Mutations in an antibody Fv against a Rheinheimera EfeO-type protein

The target is an EfeO-type cupredoxin-like domain-containing protein from Rheinheimera.

Target sequence: MSLALPVLAEPALFELQIKDHLFHPSVLYVPAGEKIKLQVLNQDPSPEEFESFSLNREKVILGNGKATLFIGPLQPGRYHFFGEYNPDSAQGVLIALPEAQWQQRRADNAN

Starting Fv, numbered sequentially along each chain: VH: QVQLVQSGAEVKKPGASVKVSCKAFGYTFNKHAIHWVRQAPGQGLEWVGWITPALGKANYAQKFQGRVTMTRDTSISTAYMELSRLRSDDTAVYYCARRQKDMRPLLIWGQGTMVTVSS VL: DIQMTQSPSSVSASVGDRVTIACRASESIDGAVNWYQQRPGKAPQLLIYAASNLQSGVPSRFSGSGSGTDFTLTINSLQPEDFATYYCQQAFSVEFTFGGGTKLEIK

Structure prediction before any mutation:
């Protein structure tokens, strides 16, 4: 009798920074169809709130703090997000790519 | 039972301030934003602003910027809205409402607080 | 600031009628529209969230549809208790915005 232990793949990690009330990068590419881990690093002394109806997520990030969000699996598409405390400047979009486009993007960036 | 219970009706003169309270029951107060919405007699709903109880950070509709302050006391699960320099067109019922995390609707509403501003 | 234009401002209808109420956003808000019913002297009550999701306990004669900028609330086979004022509201941005309301009156 052999028992296969479940080995859960770690979600791919993506980083988002807040500085001067802006998200960096303001366009973030991720793979569709799998769970991802988004780490938000706030480099401003003031707090911010990551907010997105499309991702169905809201999370406060304290000044000089960080927060982790688990997102997906997403359908391919565009997912708007913003900073609720500074919405005029803190804007961004997460783009979930189909697997073929994601692999092509990764291959292109490796060169 | 999840509910929001507001303070009683207020009658104020022009130029005064009013502070309305909204006490939360039956849920973790710090986990949900509290919105304030008003309705003048015979008129529609008008959004005033919201507060995140965990941080006490608020966002106000531009119309009220400079006259409204939203605060909370987490030890008694109570949110407050204070409106200053009152004028007669501030006469309205003021509601607090809890924003749900899933898809951001306002599901749980307080009973409303009538604020009357008259000379 | 996202403006919500609601139409009509009032409608007269009979029990059993089908009524459709429209709400248009000044910019795309995906499906971030909620619909509320308010009876005289009462707080608003949530009917529909995220454009088309029926809140628990709301009768199935209510439905919502739309995306982007154009949204509708439909009431099939009006009942006496449905005569009230209805509001749309966008939940896309930091600032929430309500439509002007639609008063539904008995004909």
């Amino acid at each position: 009798m052999s028992l296969a232990l479940p080995v859960l793949a770690e979600p791919a990690l993506f980083e988002l920074q807040i500085k001067d009330h802006l998200f960096h990068p303001s366009v973030l590419y991720v793979p569709a169809g799998e769970k991802i881990k988004l780490q938000v690093l706030n480099q401003d002394p003031s707090p911010e709130e990551f907010e997105s109806f499309s991702l169905n997520r809201e999370k406060v990030i304290l000044g000089n703090g960080k927060a982790t969000l688990f997102i997906g699996p997403l359908q391919p598409g565009r997912y708007h997000f913003f900073g609720e405390y500074n919405p005029d400047s803190a804007q961004g979009v997460l783009i979930a790519l189909p697997e073929a486009q994601w692999q092509q993007r990764r291959a292109d960036n490796a060169n | 039972q999840v509910q929001l219970v507001q303070s009683g009706a207020e009658v104020k003169k022009p130029g005064a301030s009013v502070k309305v309270s909204c006490k939360a029951f039956g849920y973790t107060f710090n986990k949900h934003a509290i919105h304030w919405v008003r309705q003048a007699p015979g008129q529609g709903l008008e959004w005033v602003g919201w507060i995140t109880p965990a941080l006490g950070k608020a966002n106000y509709a531009q119309k009220f910027q400079g006259r409204v302050t939203m605060t909370r006391d987490t030890s008694i699960s109570t949110a407050y809205m204070e409106l200053s320099r009152l004028r007669s067109d501030d006469t309205a019922v003021y509601y607090c409402a809890r924003r749900q995390k899933d898809m951001r609707p306002l599901l749980i509403w307080g009973q409303g607080t009538m604020v009357t501003v008259s000379s | 600031d996202i403006q919500m234009t609601q139409s009509p401002s009032s409608v007269s209808a009979s029990v059993g009628d089908r009524v459709t109420i429209a709400c248009r956003a000044s910019e795309s808000i995906d499906g971030a529209v909620n619909w509320y019913q308010q009876r005289p002297g009462k707080a608003p009550q949530l009917l529909i969230y995220a454009a088309s999701n029926l809140q628990s306990g709301v009768p199935s004669r209510f439905s919502g549809s739309g995306s982007g900028t154009d949204f509708t609330l439909t009431i099939n086979s009006l009942q006496p208790e449905d005569f009230a004022t209805y509001y749309c509201q966008q939940a896309f941005s930091v600032e929430f915005t309500f439509g002007g309301g639609t008063k539904l009156e008995i004909k």

All structures and changes in binding described here are predictions, not measurements.

1. Under heavy-chain W50P and R104W, the interface is predicted to become far weaker. In the starting design, W50 in CDR-H2 lies against target E84, while R104 in CDR-H3 forms salt bridges with target E51 and E84. The mutant cannot be placed reliably on the target. Lost charge pairing or a backbone distorted by proline could be responsible.

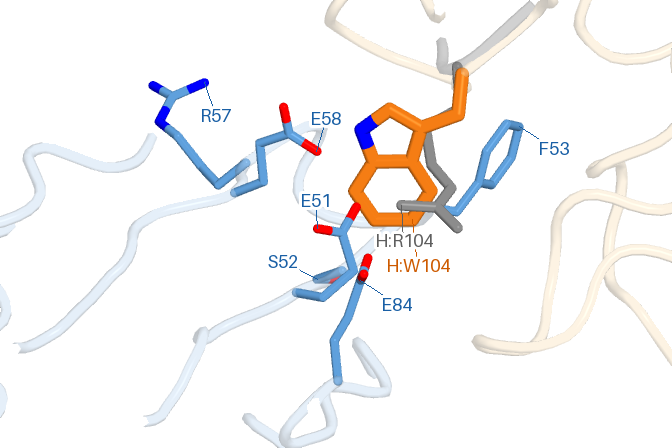
Heavy-chain R104W is overlaid on the earlier pose near target E51, F53 and E84, with the old side chain gray, the new one orange and target residues blue. Only one of the repeated predictions is pictured each time, with dashes for its possible hydrogen bonds; only those that persist from model to model count as bonds in the text.

2. With heavy-chain W50R and light-chain A50I, the Fv is predicted to bind far more loosely. The mutations replace the ring that meets target E84 and enlarge a CDR-L2 residue resting on target F53. No dependable pose emerges, but adding positive charge near a glutamate apparently does not offset what the pair disturbs.

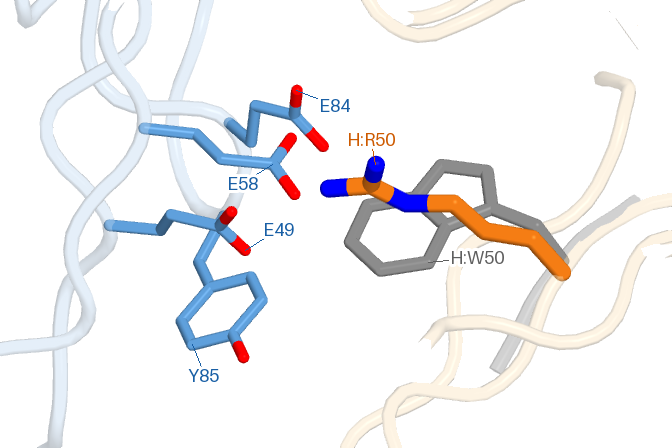
Heavy-chain W50R is overlaid on the earlier pose near target E49, E58, E84 and Y85.

3. The heavy-chain A33Y mutant is computed to bind more strongly than the running best. A33 in CDR-H1 has no steady partner, whereas tyrosine hydrogen-bonds to target E49 and lies against E49 and E84. Reaching these acidic residues probably outweighs the loss of a hydrogen bond between light-chain D30 and target S54. A33Y is carried forward.

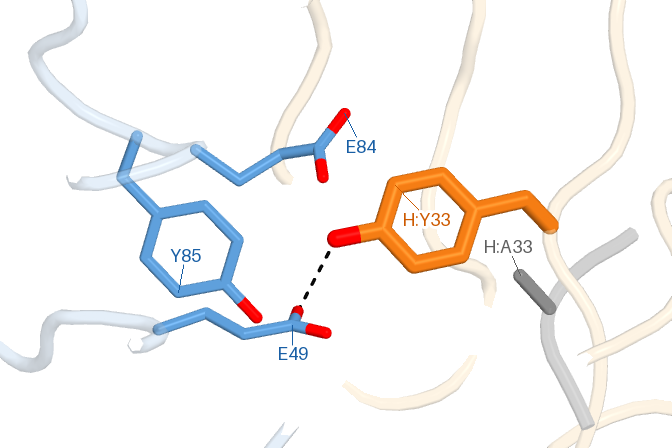
Heavy-chain A33Y is shown with target E49, E84 and Y85.

4. With light-chain D30E and S93R, the mutant is expected to rank alongside the running best. D30 in CDR-L1 rests on target S54, while E30 only grazes target F53, S54, R78 and H80. Position 93 in CDR-L3 skims target F82 as either residue, and heavy-chain R104 loses its packing against target F53. Neither new side chain finds a firm partner, and neither is kept.

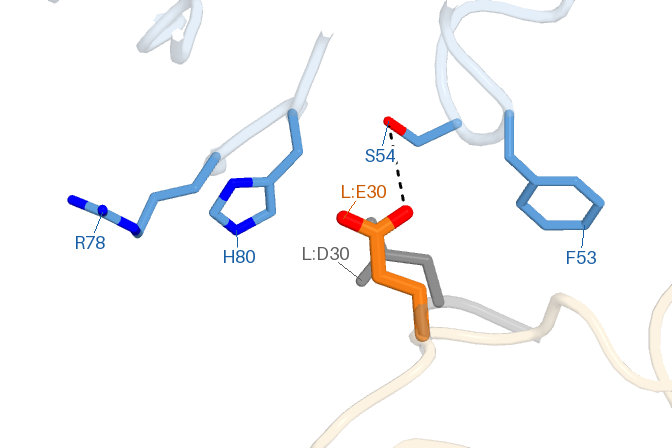
Light-chain D30E is shown with target F53, S54, R78 and H80.

5. The predicted affinity of the heavy-chain M103G, light-chain I29W mutant is far lower than that of the running best. M103 in CDR-H3 covers target F53 and N56, with a backbone hydrogen bond to N56, and I29 in CDR-L1 just reaches F53. The mutant's pose is uncertain. Glycine may remove packing and loosen its loop, or tryptophan may crowd CDR-L1.

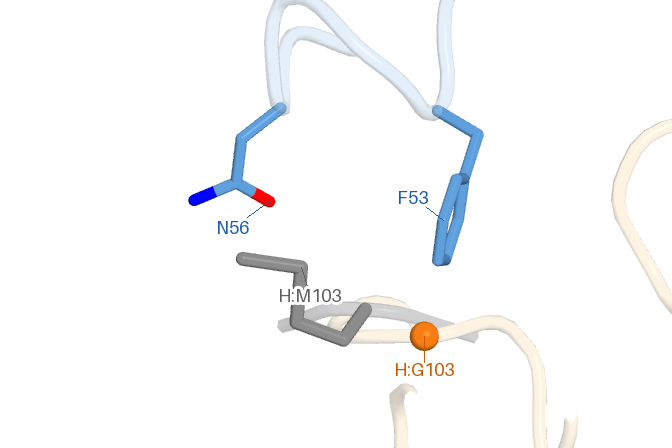
Heavy-chain M103G is shown with target F53 and N56.

6. Under light-chain V94S, the modelled interface becomes stronger. Valine in CDR-L3 sits against target F82, E84 and P87. Serine retains the packing with F82 and P87 and hydrogen-bonds to the backbone and side chain of E84. A small hydroxyl-bearing residue probably suits that carboxylate better than a hydrocarbon does. V94S is carried forward.

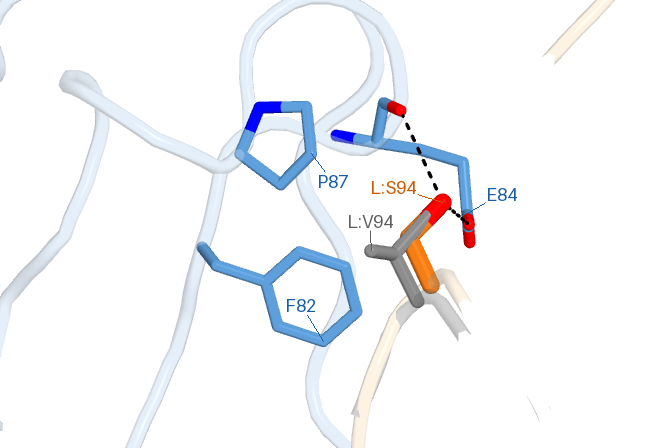
Light-chain V94S is shown with target F82, E84 and P87.

7. With light-chain D30I and S93G, the Fv is predicted to bind far more loosely. In the running best, D30 only brushes target F53, S54 and H80, and S93 brushes target F82. The mutant has no reliable pose, and such marginal contacts do not explain so large a drop.

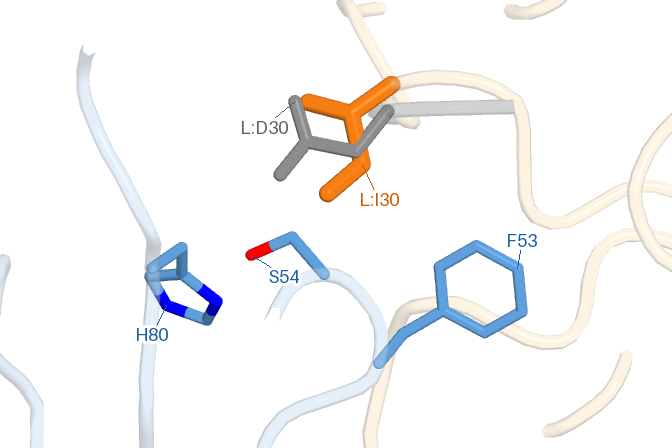
Light-chain D30I is overlaid on the earlier pose near target F53, S54 and H80.

8. The heavy-chain R99T mutant is computed to bind far more weakly than the running best. R99 in CDR-H3 forms salt bridges with target E51, E58 and E84, and no trustworthy pose is found without it. Short, neutral threonine presumably can neither reach this acidic cluster nor balance its charge.

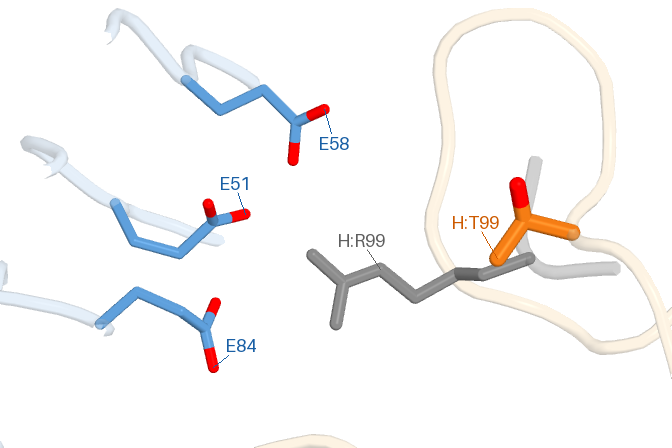
Heavy-chain R99T is overlaid on the earlier pose near target E51, E58 and E84.

9. With heavy-chain D102L and light-chain E95R, the mutant is expected to rank above the running best. D102 in CDR-H3 hydrogen-bonds to target N56, whereas leucine lies along target strand residues R57 and E58 and makes a backbone hydrogen bond to E58. In CDR-L3, E95 has no steady partner, but arginine forms a salt bridge with target D88. Heavy-chain R99 loses its salt bridges to target E51 and E58, as does heavy-chain K101 to E58. Both mutations remove negative charge near an acidic surface, which may explain the gain, though their shares are unknown. Both are carried forward.

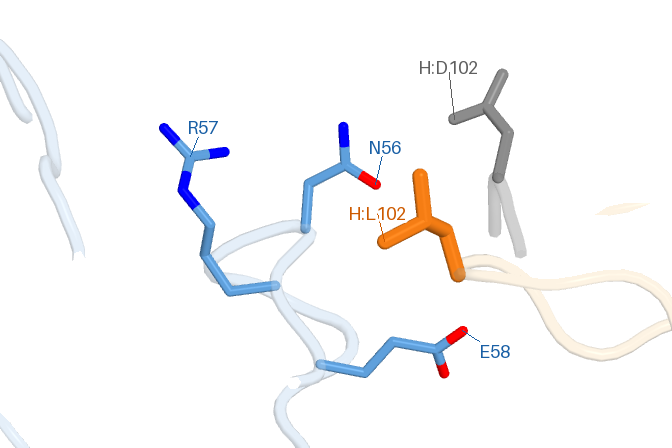
Heavy-chain D102L is shown with target N56, R57 and E58.

10. Under heavy-chain Y33K and K57I, the interface is predicted to strengthen. Lysine exchanges the tyrosine's hydrogen bond to target E49 for salt bridges with E49 and E84. Position 57 in CDR-H2 rests on target Y85 before and after, and heavy-chain R104 loses its packing against target E51. Charge pairing at 33 and a nonpolar neighbour for Y85 are both plausible contributors. The pair is carried forward.

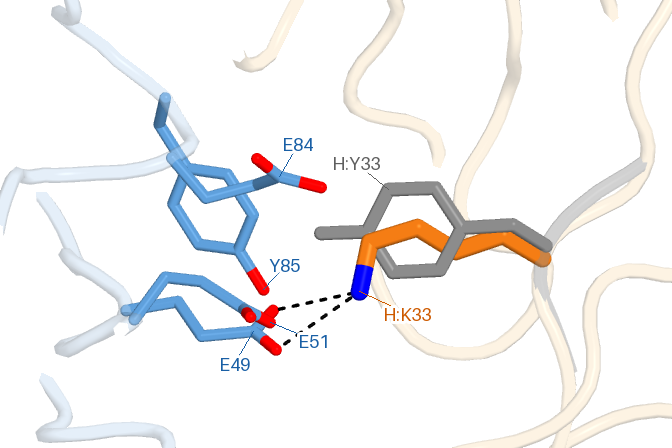
Heavy-chain Y33K is shown with target E49, E51, E84 and Y85.

11. The predicted affinity of the heavy-chain R104I mutant is lower than that of the running best. Arginine pairs with target E51 and E84, while isoleucine makes no lasting contact. Heavy-chain R99 regains its salt bridge to E51, which may cushion the loss, and heavy-chain L102 stops packing against target E58. Position 104 appears to need a long, positive side chain.

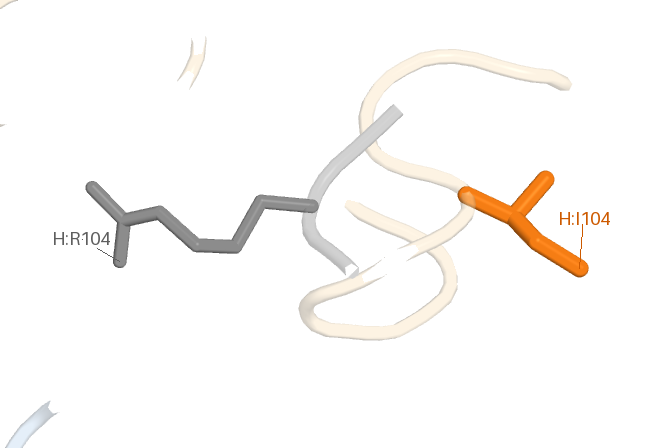
Heavy-chain R104I is shown with the earlier binder overlaid on the new pose and no target residue near enough to draw.

12. With light-chain A32V, the Fv is predicted to bind far more loosely. This CDR-L1 position meets target F53 as either residue, but light-chain D30 loses the packing it now has against F53, and heavy-chain K33 loses its salt bridge to target E84. The branched side chain may be too bulky here, shifting the fit across both chains.

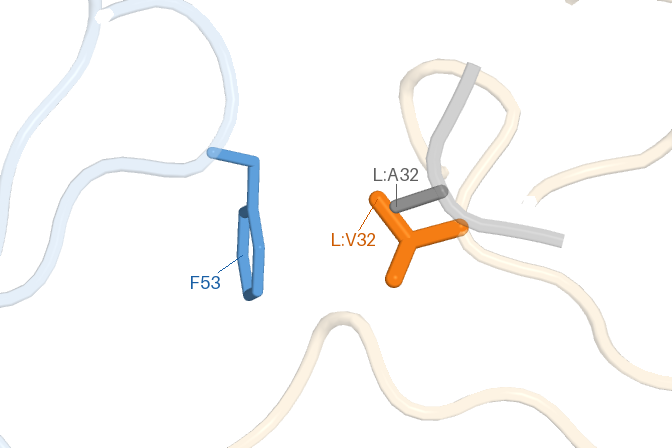
Light-chain A32V is shown with target F53.

13. The light-chain S94Y mutant is computed to bind more weakly than the running best. Tyrosine lies against target F82 and P87 and hydrogen-bonds to target D88, but gives up serine's hydrogen bonds to target E84. Light-chain R95 also loses its salt bridge to D88. New packing of heavy-chain K101 on target E58 and heavy-chain R104 on target E51 apparently cannot replace these polar contacts.

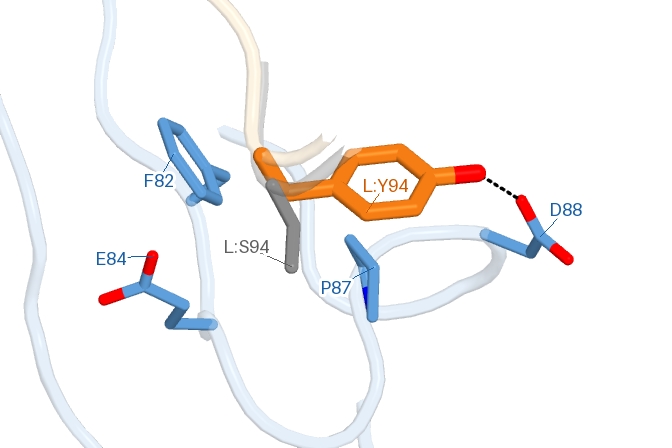
Light-chain S94Y is shown with target F82, E84, P87 and D88.

14. With light-chain G31W and F92S, the mutant is expected to rank alongside the running best. In CDR-L1, tryptophan covers target F53 and S54, where glycine hardly reaches F53. In CDR-L3, serine gives up the phenylalanine's contact with target H80 and only grazes target F82. Light-chain D30 and A50 lose their packing against F53, while heavy-chain K101 settles against target E58. Gains and losses seem to cancel, and neither mutation is kept.

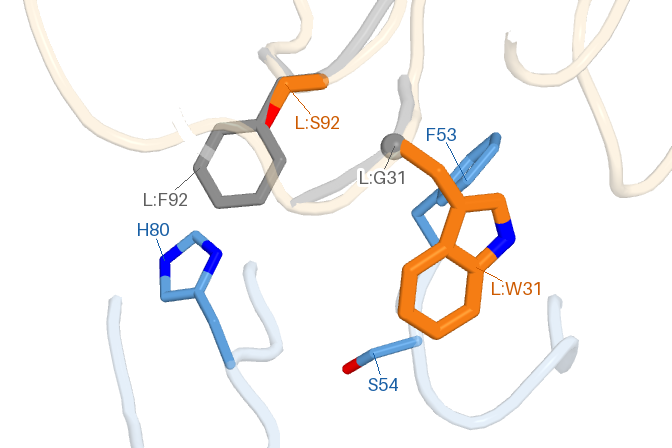
Light-chain G31W and F92S are shown with target F53, S54 and H80.

15. The predicted affinity of the light-chain D30E mutant is about the same as that of the running best. Aspartate rests on target F53, whereas the longer glutamate hydrogen-bonds to the backbone and side chain of target S54. The exchange looks even, perhaps because water competes for these hydrogen bonds. D30 stays.

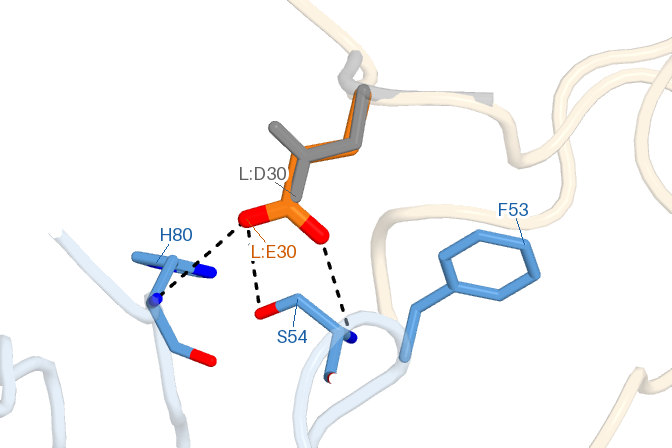
Light-chain D30E is shown with target F53, S54 and H80.

16. Under heavy-chain R99S and K101G, the modelled interface becomes far weaker. Serine offers no stable contact in place of the salt bridge to target E84. Position 101 only skims target E58 either way, but heavy-chain L102 loses its backbone hydrogen bond to E58. The result agrees with R99T, although a more flexible CDR-H3 may also contribute.

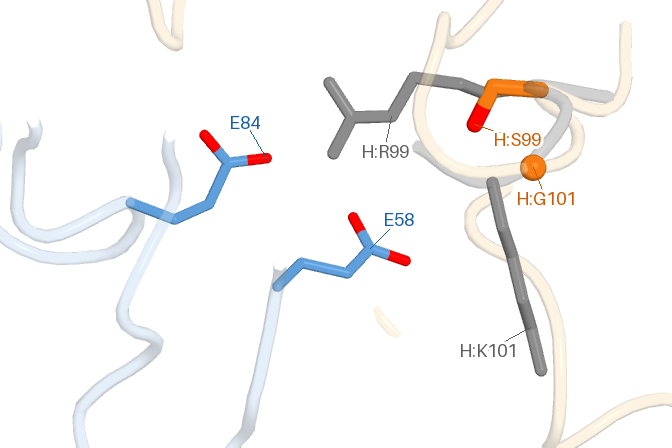
Heavy-chain R99S and K101G are shown with target E58 and E84.

17. With heavy-chain R104K and light-chain A50I, the Fv is predicted to bind far more loosely. Lysine keeps the charge yet loses the salt bridges to target E51 and E84, suggesting that arginine's reach and broad guanidinium group matter. Isoleucine, like alanine, meets target F53 but might crowd it. Neither mutation is tested alone, so either could drive the loss.

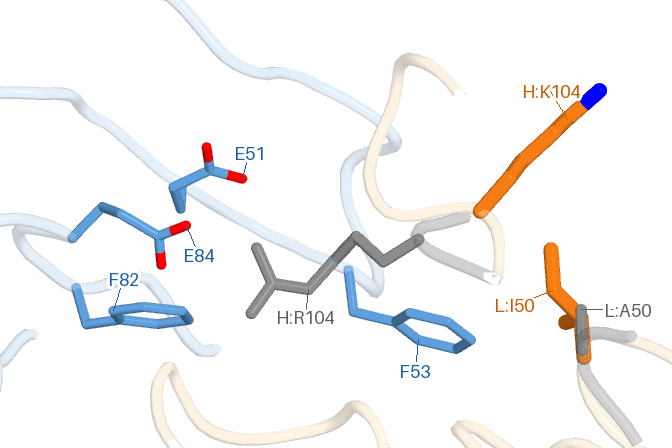
Heavy-chain R104K and light-chain A50I are shown with target E51, F53, F82 and E84.

18. The heavy-chain M103L mutant is computed to bind about as strongly as the running best. Methionine and leucine both lie against target F53, so a nonpolar side chain of similar size seems sufficient. M103 stays.

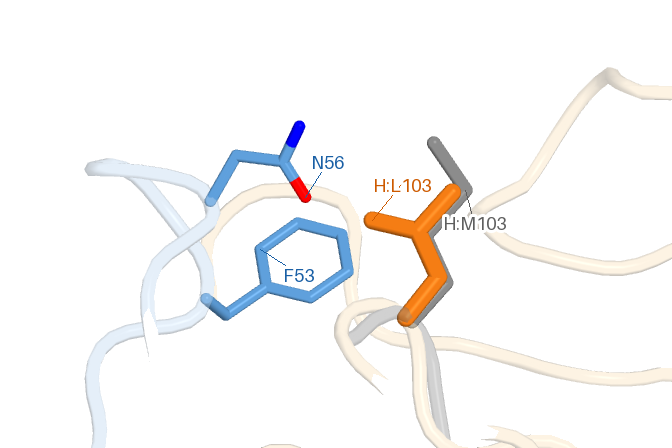
Heavy-chain M103L is shown with target F53 and N56.

The overall best is mutant 10, which differs from the start by heavy-chain A33K, K57I and D102L and light-chain V94S and E95R. It is predicted to bind far better than the starting design, and its interface is modelled with confidence.

Final Fv: VH: QVQLVQSGAEVKKPGASVKVSCKAFGYTFNKHKIHWVRQAPGQGLEWVGWITPALGIANYAQKFQGRVTMTRDTSISTAYMELSRLRSDDTAVYYCARRQKLMRPLLIWGQGTMVTVSS VL: DIQMTQSPSSVSASVGDRVTIACRASESIDGAVNWYQQRPGKAPQLLIYAASNLQSGVPSRFSGSGSGTDFTLTINSLQPEDFATYYCQQAFSSRFTFGGGTKLEIK

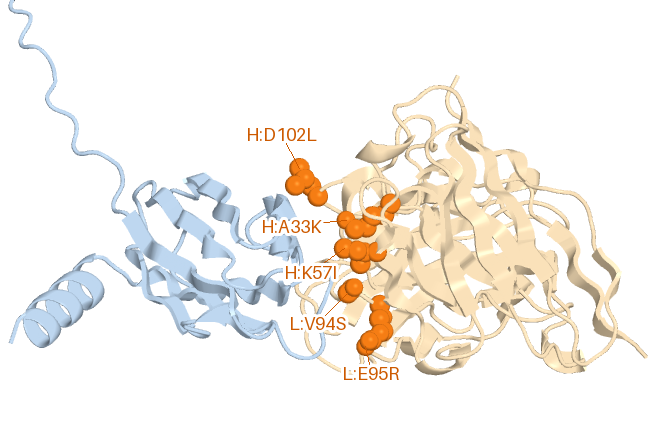
The final complex shows the target in pale blue and the binder in pale orange, with side chains that differ from the start as orange spheres.

The predictions favor a binder that meets this target's acidic residues with positive charges and hydrogen-bond donors. Heavy-chain K33, R99 and R104 converge on target E84, with K33 also pairing with target E49 and R104 with target E51. A small hydroxyl side chain at light-chain 94 serves E84 better than valine or tyrosine does. Leucine at heavy-chain 102, along target N56 to E58, and arginine at light-chain 95, opposite target D88, are favored as a pair over acidic residues.

Around these charges, the predictions favor close packing against the target's rings. Heavy-chain W50, T52, L55 and I57 meet target Y85, while methionine or leucine at heavy-chain 103 and the alanines at light-chain 32 and 50 meet target F53. Light-chain 30 accepts aspartate or glutamate. The changes to avoid are replacing heavy-chain R99 or R104 and adding bulk at light-chain 32 or 94. Replacing heavy-chain W50, enlarging light-chain A50 and introducing glycine into CDR-H3 or CDR-L3 also look unfavorable, though that evidence comes only from paired mutations.